The surface this binder covers has two parts, a β-strand and, beside it, a largely greasy patch of helices and loops. It belongs to subunit IIA of a PTS sugar transporter from Pediococcus pentosaceus. The 94-residue minibinder starts with its first strand paired to the target's strand and two helices resting on the patch.

Target sequence: MDTLSDGLEVLKRNGLTNKQIDAIKRREEAGNQLIIGELSVPHIQAEIAKPFKLFYLKLDKKVAVYTSKVAGILIVIVNGSSNEYTQLFSYLYDHLKDIDLKIINSKEDLLQVLL

Starting binder: SNQMVMILEAGPKDGDVEIDVNITNISDKDFDKIKDNLEYFKSYVEKNPDKPGIEVKSIDFDKKKQSAQVIAIQSLDHAGLFILIILILVILLV

The predicted pose of the binder on its target:
Amino acid sequence: MDTLSDGLEVLKRNGLTNKQIDAIKRREEAGNQLIIGELSVPHIQAEIAKPFKLFYLKLDKKVAVYTSKVAGILIVIVNGSSNEYTQLFSYLYDHLKDIDLKIINSKEDLLQVLL
Amino acid sequence: SNQMVMILEAGPKDGDVEIDVNITNISDKDFDKIKDNLEYFKSYVEKNPDKPGIEVKSIDFDKKKQSAQVIAIQSLDHAGLFILIILILVILLV
């Protein structure tokens, strides 16, 4: 059983639909994996009420994937082929690729790094 | 072990992101620490004279259910999505 499947069951209880789960699983099975820093980032296009919807789930422990360790799952759902969300992906990449959660030992350290 | 789920959607105004964080299965040991961390973050953001780009709308703690919920609005004009993801990680640095 892989970490993504367990995470999808948790997110199903939090509003991720069966259609969305199936689409995510199909992309994962096809090898279309995106990893940004310590996050696995499954991403799909689907019909949703808003331009985008994201689900984040923290993993209990890091899992090694290729040359990276994954500490969380960030599911990205976009409505249609909107180009405005190219900026969202660029923003995520620029701000998430260098996160190392092990060096942050207090809330003050974390806030000082970010703010 | 604490379970955290965060849901982000486009907000009611252009450029806003509505954020809904639900933390469940919080141990008695961790509950006060999570509460202190969330209240510290909210206070810090409110007192920051610069532009954090985030407004914490509510934080609701339920010790009986061992849960917490945070509702916030993030402006995409700022680095706040990144900040909120890290806030959630700070909550779970317990």

Every structure here is modelled, and every verdict on binding is a prediction from the modelled interface, not a measurement. Each candidate carries replacements in the binder and is compared with the incumbent, the best design so far.

Problem. What happens with M6K and E9M in the first strand and F82L in the second helix?

Solution. The predicted effect is strongly negative. In the incumbent, M6 pairs with target Y56, E9 forms a salt bridge with target K53, and F82 lies against target H95, L96, I99 and L114. The candidate cannot be placed reliably, so we cannot tell which contacts fail.

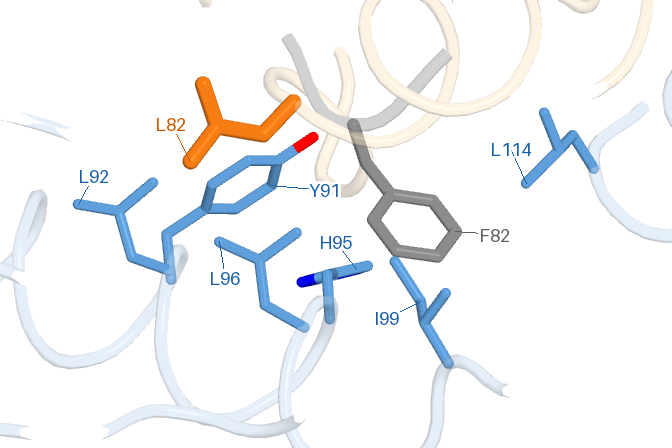
F82L overlaid on the earlier pose near target H95, L96, I99 and L114, with the old side chain gray, the new one orange and target residues blue. The close-ups each come from a single predicted structure, whose polar contacts are dashed; the text counts only contacts that most of the models share.

Problem. How does I7H in the strand fare with V90Y in the second helix?

Solution. The pair has a negative predicted effect. H7 keeps target F55 but loses K53, while Y90 leaves target K107 and L110 and only grazes K58. The binder shifts and E9 loses its salt bridge, perhaps because the larger rings fit poorly.

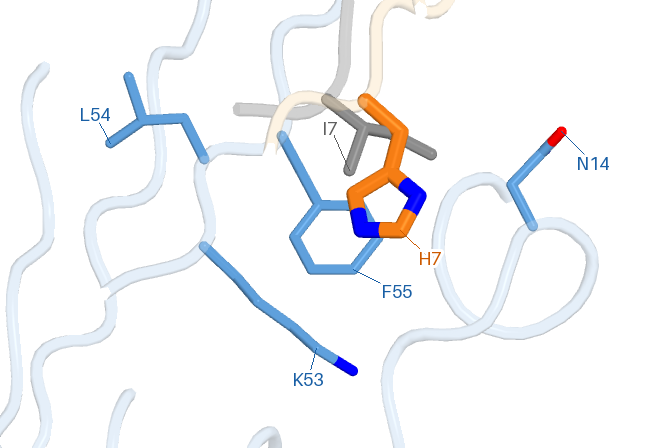
I7H beside target K53 and F55.

Problem. Suppose we combine Q3I, in the opening loop, with M6G and E9M?

Solution. The predicted effect is negative, and large. The binder moves, and I3 takes over the backbone pairing with target Y56, while G6, with no side chain, just brushes target L54. M9 trades the salt bridge for target F52, Y85 and L88. The strand appears to have slipped out of register.

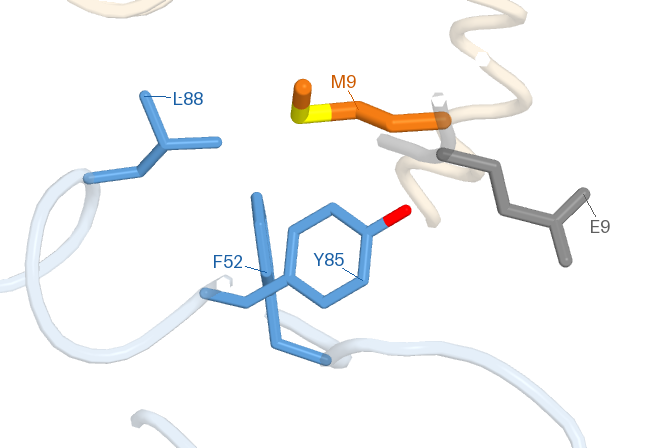
E9M with target F52, Y85 and L88, the old binder overlaid on the new pose.

Problem. What about A79G and L93Q, in the loops flanking the second helix?

Solution. Here the predicted effect is strongly positive, and both replacements enter the incumbent. G79 gives up a backbone hydrogen bond to target Y91. L93 only skimmed target I104, whereas Q93 hydrogen-bonds to target Y56 and K58. The binder also settles differently, bringing L8 onto target F52. Glycine's flexibility may allow this, but neither replacement is tested alone.

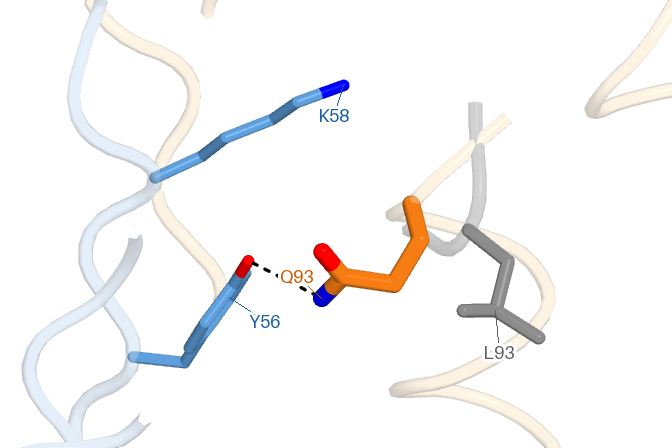
L93Q with target Y56 and K58, the old binder overlaid on the new pose.

Problem. What follows from Q3N, G11E at the strand's far end, and the reversal Q93L?

Solution. The predicted effect is positive, and this candidate becomes the incumbent, retaining G79. Q3 merely rested against target L57 and D60, whereas N3 adds hydrogen bonds to D60 and the K58 backbone. G11 made little contact, but E11 forms a salt bridge with target K50. L93 exchanges glutamine's hydrogen bonds for a seat against target N105, S106 and L110. Any of these could contribute, and Q93 is evidently dispensable.

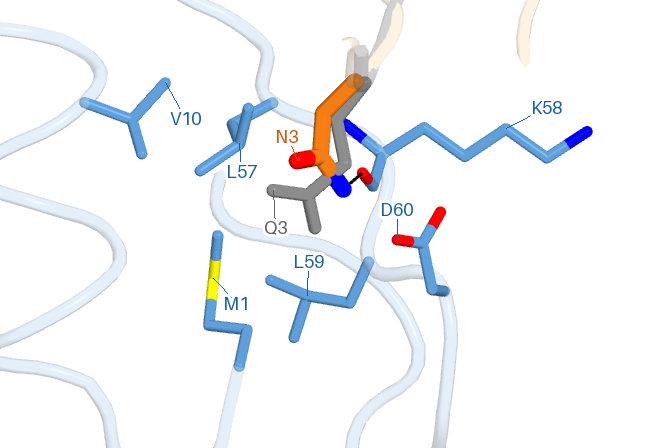
Q3N beside target L57, K58 and D60.

Problem. Where do M6N, E9Y and, in the second helix, L92Y take us?

Solution. To a strongly negative predicted effect. No trustworthy pose emerges, so the new contacts are unknown. The replacements remove methionine's packing on target Y56, the acid facing target K50 and K53, and the leucine against target L101.

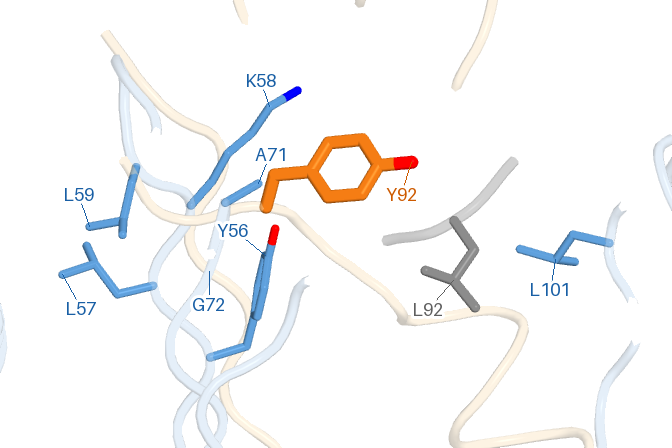
L92Y overlaid on the earlier pose near target Y56, K58 and L101.

Problem. How does Y40T, in the first helix, do alongside L93Y?

Solution. Their predicted effect is negative. The shorter T40 still meets target K107 and E108 but no longer reaches L111, and Y93 finds no stable partner where leucine had a seat. New polar links from binder D36 and N37 to target K107 apparently do not make up for the lost packing.

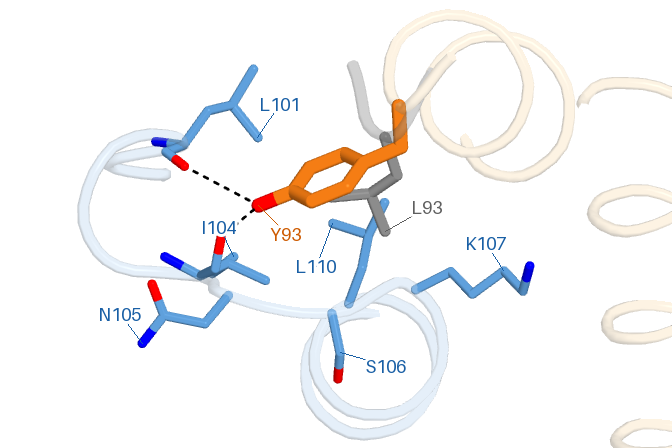
L93Y near target N105, S106 and L110.

Problem. And Y40R with L93H, at the same positions?

Solution. This too is negative in its predicted effect. R40 keeps only target K107, a like charge. The pose shifts, and H93 turns to target A71 and a hydrogen bond with Y56. Both candidates lose position 40's contact with target L111 and position 93's seat, a plausible shared cause.

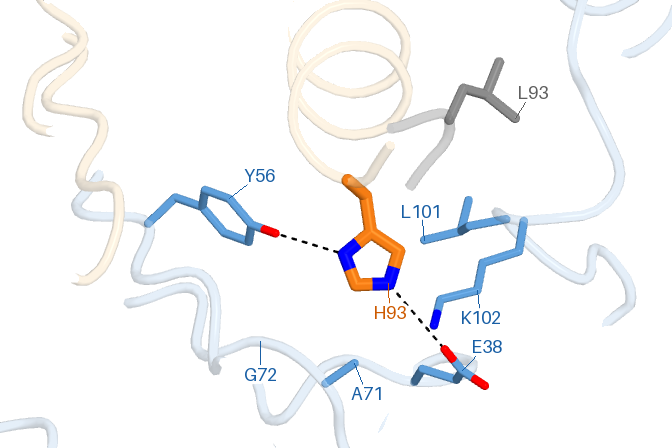
L93H with target Y56 and A71, the old binder overlaid on the new pose.

Problem. What comes of L8D in the strand and Y44V in the first helix?

Solution. A large negative effect is predicted. D8 still pairs with target L54 but loses F52, and V44 keeps target L111 but loses L115. Binder A10 also stops pairing with target F52. A carboxylate among greasy side chains is probably costly, though the smaller valine may share the blame.

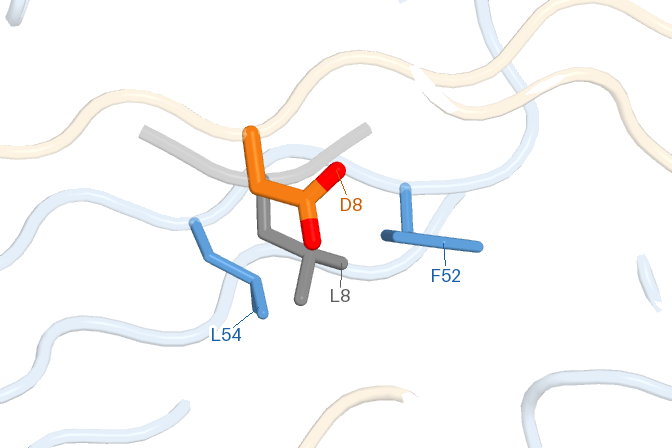
L8D beside target F52 and L54.

Problem. What if V5E and E9L in the strand join I83V in the second helix?

Solution. The predicted effect is heavily negative, and the pose shifts. E5 abandons target L11 and N14 for V10. L9 touches target K53 but cannot form a salt bridge. V83, one carbon shorter than isoleucine, lets go of target F52, L88 and L92.

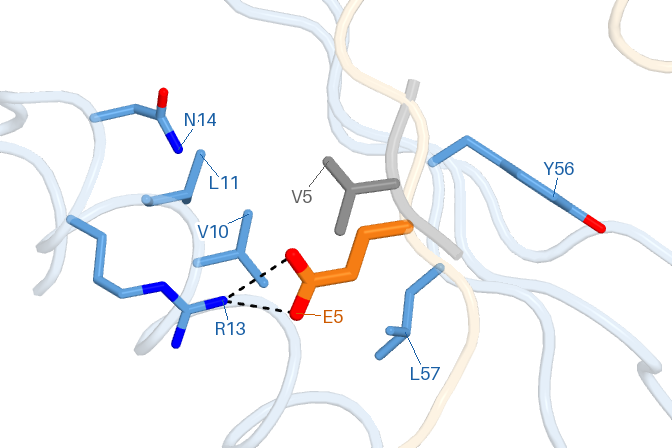
V5E near target V10, L11 and N14.

Problem. What do G80K and L81K do at the start of the second helix?

Solution. The predicted effect is neutral, and the incumbent stays. K80 lies along target L88 and Y91, which glycine hardly reached. K81 trades leucine's packing on target L114 and L115 for a hydrogen bond to the L114 backbone. Lysine's greasy stem and polar tip may let gains and losses cancel.

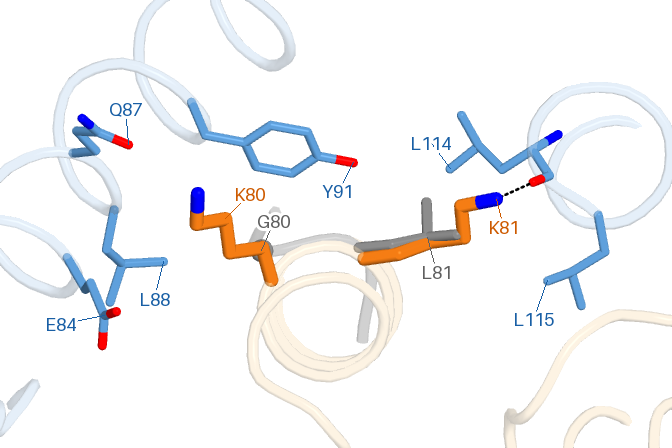
G80K and L81K with target L88, Y91, L114 and L115.

Problem. Consider M4Y in the opening loop, V5W in the strand and L89Y in the second helix: what results?

Solution. The predicted effect is sharply negative. Y4 keeps methionine's partners, and Y89 adds target L111 to K107 and L110. W5, however, leaves target L11, spreading over V10, N14 and L57, and backbone bonds to target K58 from binder N3 and to F52 from binder A10 disappear. The added bulk may disturb the strand.

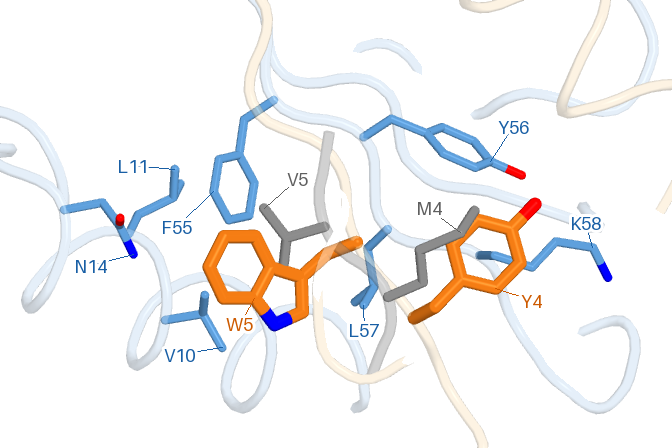
V5W and M4Y near target V10, N14, Y56 and K58.

Problem. How do N3S, E9I and L93A compare with the incumbent?

Solution. They give a negative predicted effect. S3 retains only the hydrogen bond to target D60, and A93 seems too short to reach leucine's seat. I9 touches target P51 and K53, but the salt bridges from binder positions 9 and 11 are both gone.

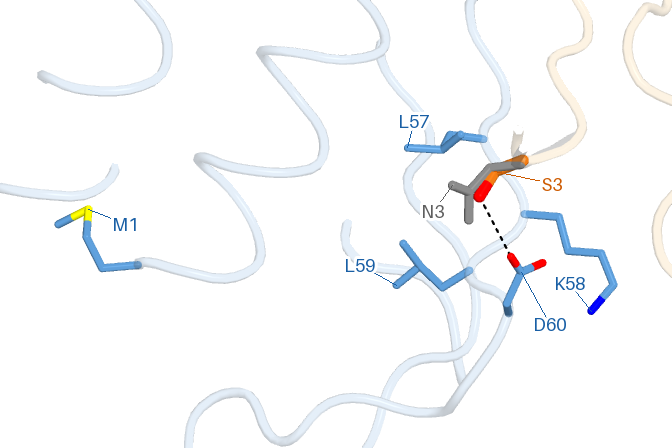
N3S beside target L57, K58 and D60.

Problem. What should we expect of E9V and E11F, with I88L in the second helix?

Solution. The prediction is a strongly negative effect. V9 scarcely meets the target, and F11 rests on target K50 and P51, leaving neither target lysine its salt bridge. L88 loses isoleucine's hold on target I99 and L110, which suggests that shape matters as well as greasiness.

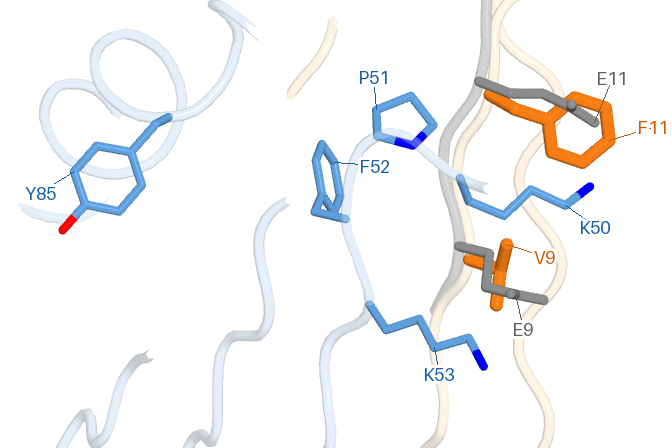
E9V and E11F near target K50, P51 and K53.

Problem. What about S1R at the binder's tip, E11Q, and L84I in the second helix?

Solution. The predicted effect is negative. Serine only brushed target D60, and R1 finds no lasting partner. Q11 stays against target K50 without the charge for a salt bridge. I84 loses target Y91, H95, L96 and L114, possibly because it branches closer to the backbone than leucine.

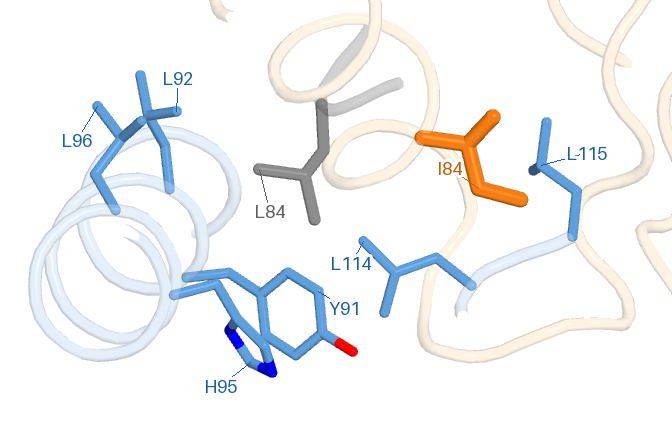
L84I near target Y91, H95, L96 and L114.

Problem. How do two loop replacements, P52W and G80Y, turn out?

Solution. Their predicted effect is negative. W52 meets target L115 as proline did, and Y80 gains target F52, L88 and Y91. Nearby, binder L81 loses target L114 and binder I83 loses target L92. The rings may displace existing packing, though the contacts do not settle the matter.

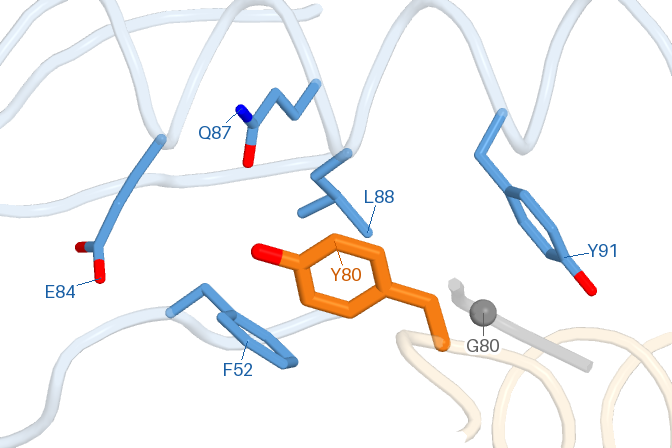
G80Y with target F52, L88 and Y91.

Problem. What happens when S1W accompanies V5Y?

Solution. The predicted effect is very negative. W1 gains a broad patch including target D6, V10 and L57, but Y5 leaves target L11 and N14 for V10 and L57. The binder shifts, and E9 loses packing against both target lysines. Like glutamate and tryptophan, tyrosine at position 5 misses target L11, hinting that this spot suits a small greasy residue.

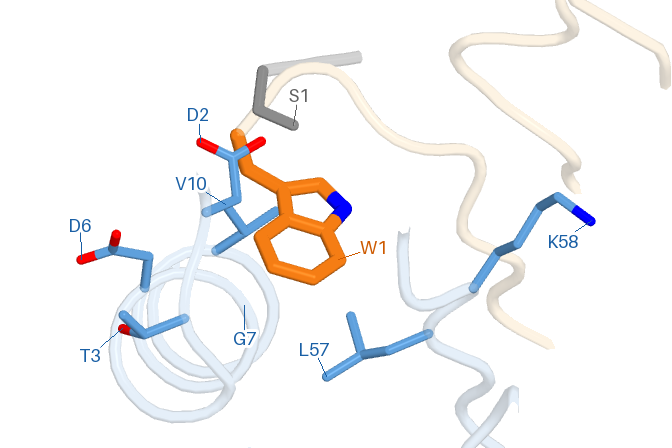
S1W near target D6, V10 and L57.

Problem. Take L8Y, G80N and L92M together: what is the result?

Solution. A negative effect is predicted. Y8 keeps leucine's partners, N80 reaches target L88 and Y91, and M92 adds target L96 to L101. These contacts do not explain the decline. Losses nearby might, including binder A10's pairing with target F52 and binder I83's contact with target L92.

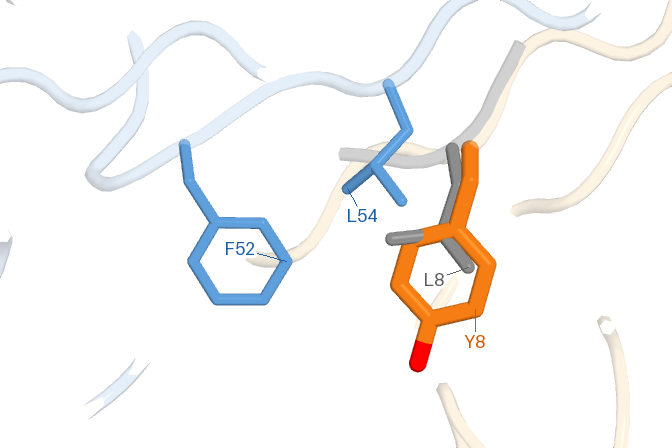
L8Y beside target F52 and L54.

Problem. What of N37L and F41Y in the first helix, with L81Q in the second?

Solution. The predicted effect comes out negative. L37 and Y41 keep their respective partners, target K107 and L111. Q81 loses target L114 and L115 without the hydrogen bond lysine made, and binder Y44 and P52 also leave target L115. Uncovering that greasy corner is a likely cost.

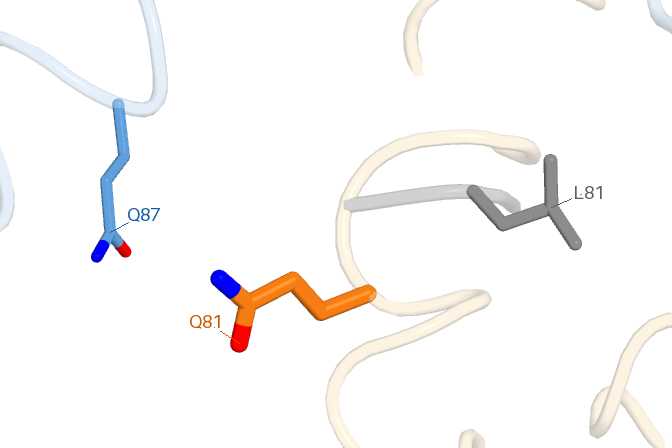
L81Q near target Q87, the old binder overlaid on the new pose.

The best design overall is the fifth candidate, which differs from the start by Q3N, G11E and A79G. Its modelled interface is confident, and its predicted binding is far better than the starting design's.

Final binder: SNNMVMILEAEPKDGDVEIDVNITNISDKDFDKIKDNLEYFKSYVEKNPDKPGIEVKSIDFDKKKQSAQVIAIQSLDHGGLFILIILILVILLV

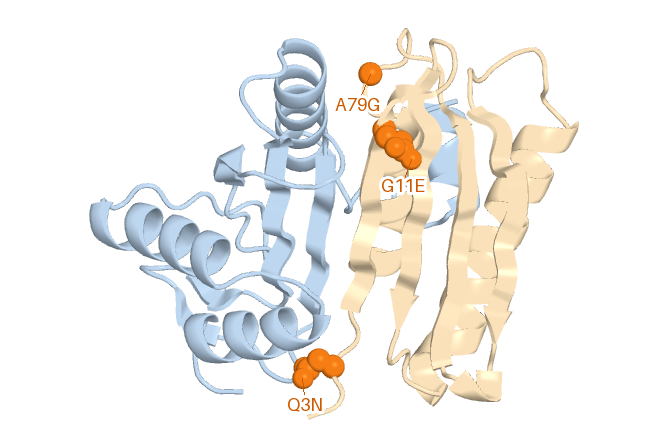
The final complex, with the target pale blue, the binder pale orange and side chains that differ from the start as orange spheres.

What, then, does this target want? Since replacements always come in groups, preferences at single positions are inferences. The predictions favor a strand held in register, with binder positions 4, 6, 8 and 10 pairing with target K58, Y56, L54 and F52. Along it they favor a hydrogen-bonding asparagine at 3, a small valine at 5, and greasy side chains at 6, 7 and 8. Glutamates at 9 and 11 answer target K53 and K50, and every candidate that replaces either acid has a negative predicted effect.

Over the greasy patch, the predictions favor glycine at binder position 79, followed by closely fitted aliphatic side chains, notably I83, L84, I88 and L93. Binder Y40, F41 and Y44 supply aromatic cover for target L111 and L115. Lysines are tolerated together at binder positions 80 and 81, without predicted gain. The changes to avoid are bulk or charge at 5, an acid at 8, and even modest reshaping of the second helix's contact residues. Extra contacts from large rings bring no predicted benefit in these candidates, where existing pairing or packing is lost alongside them.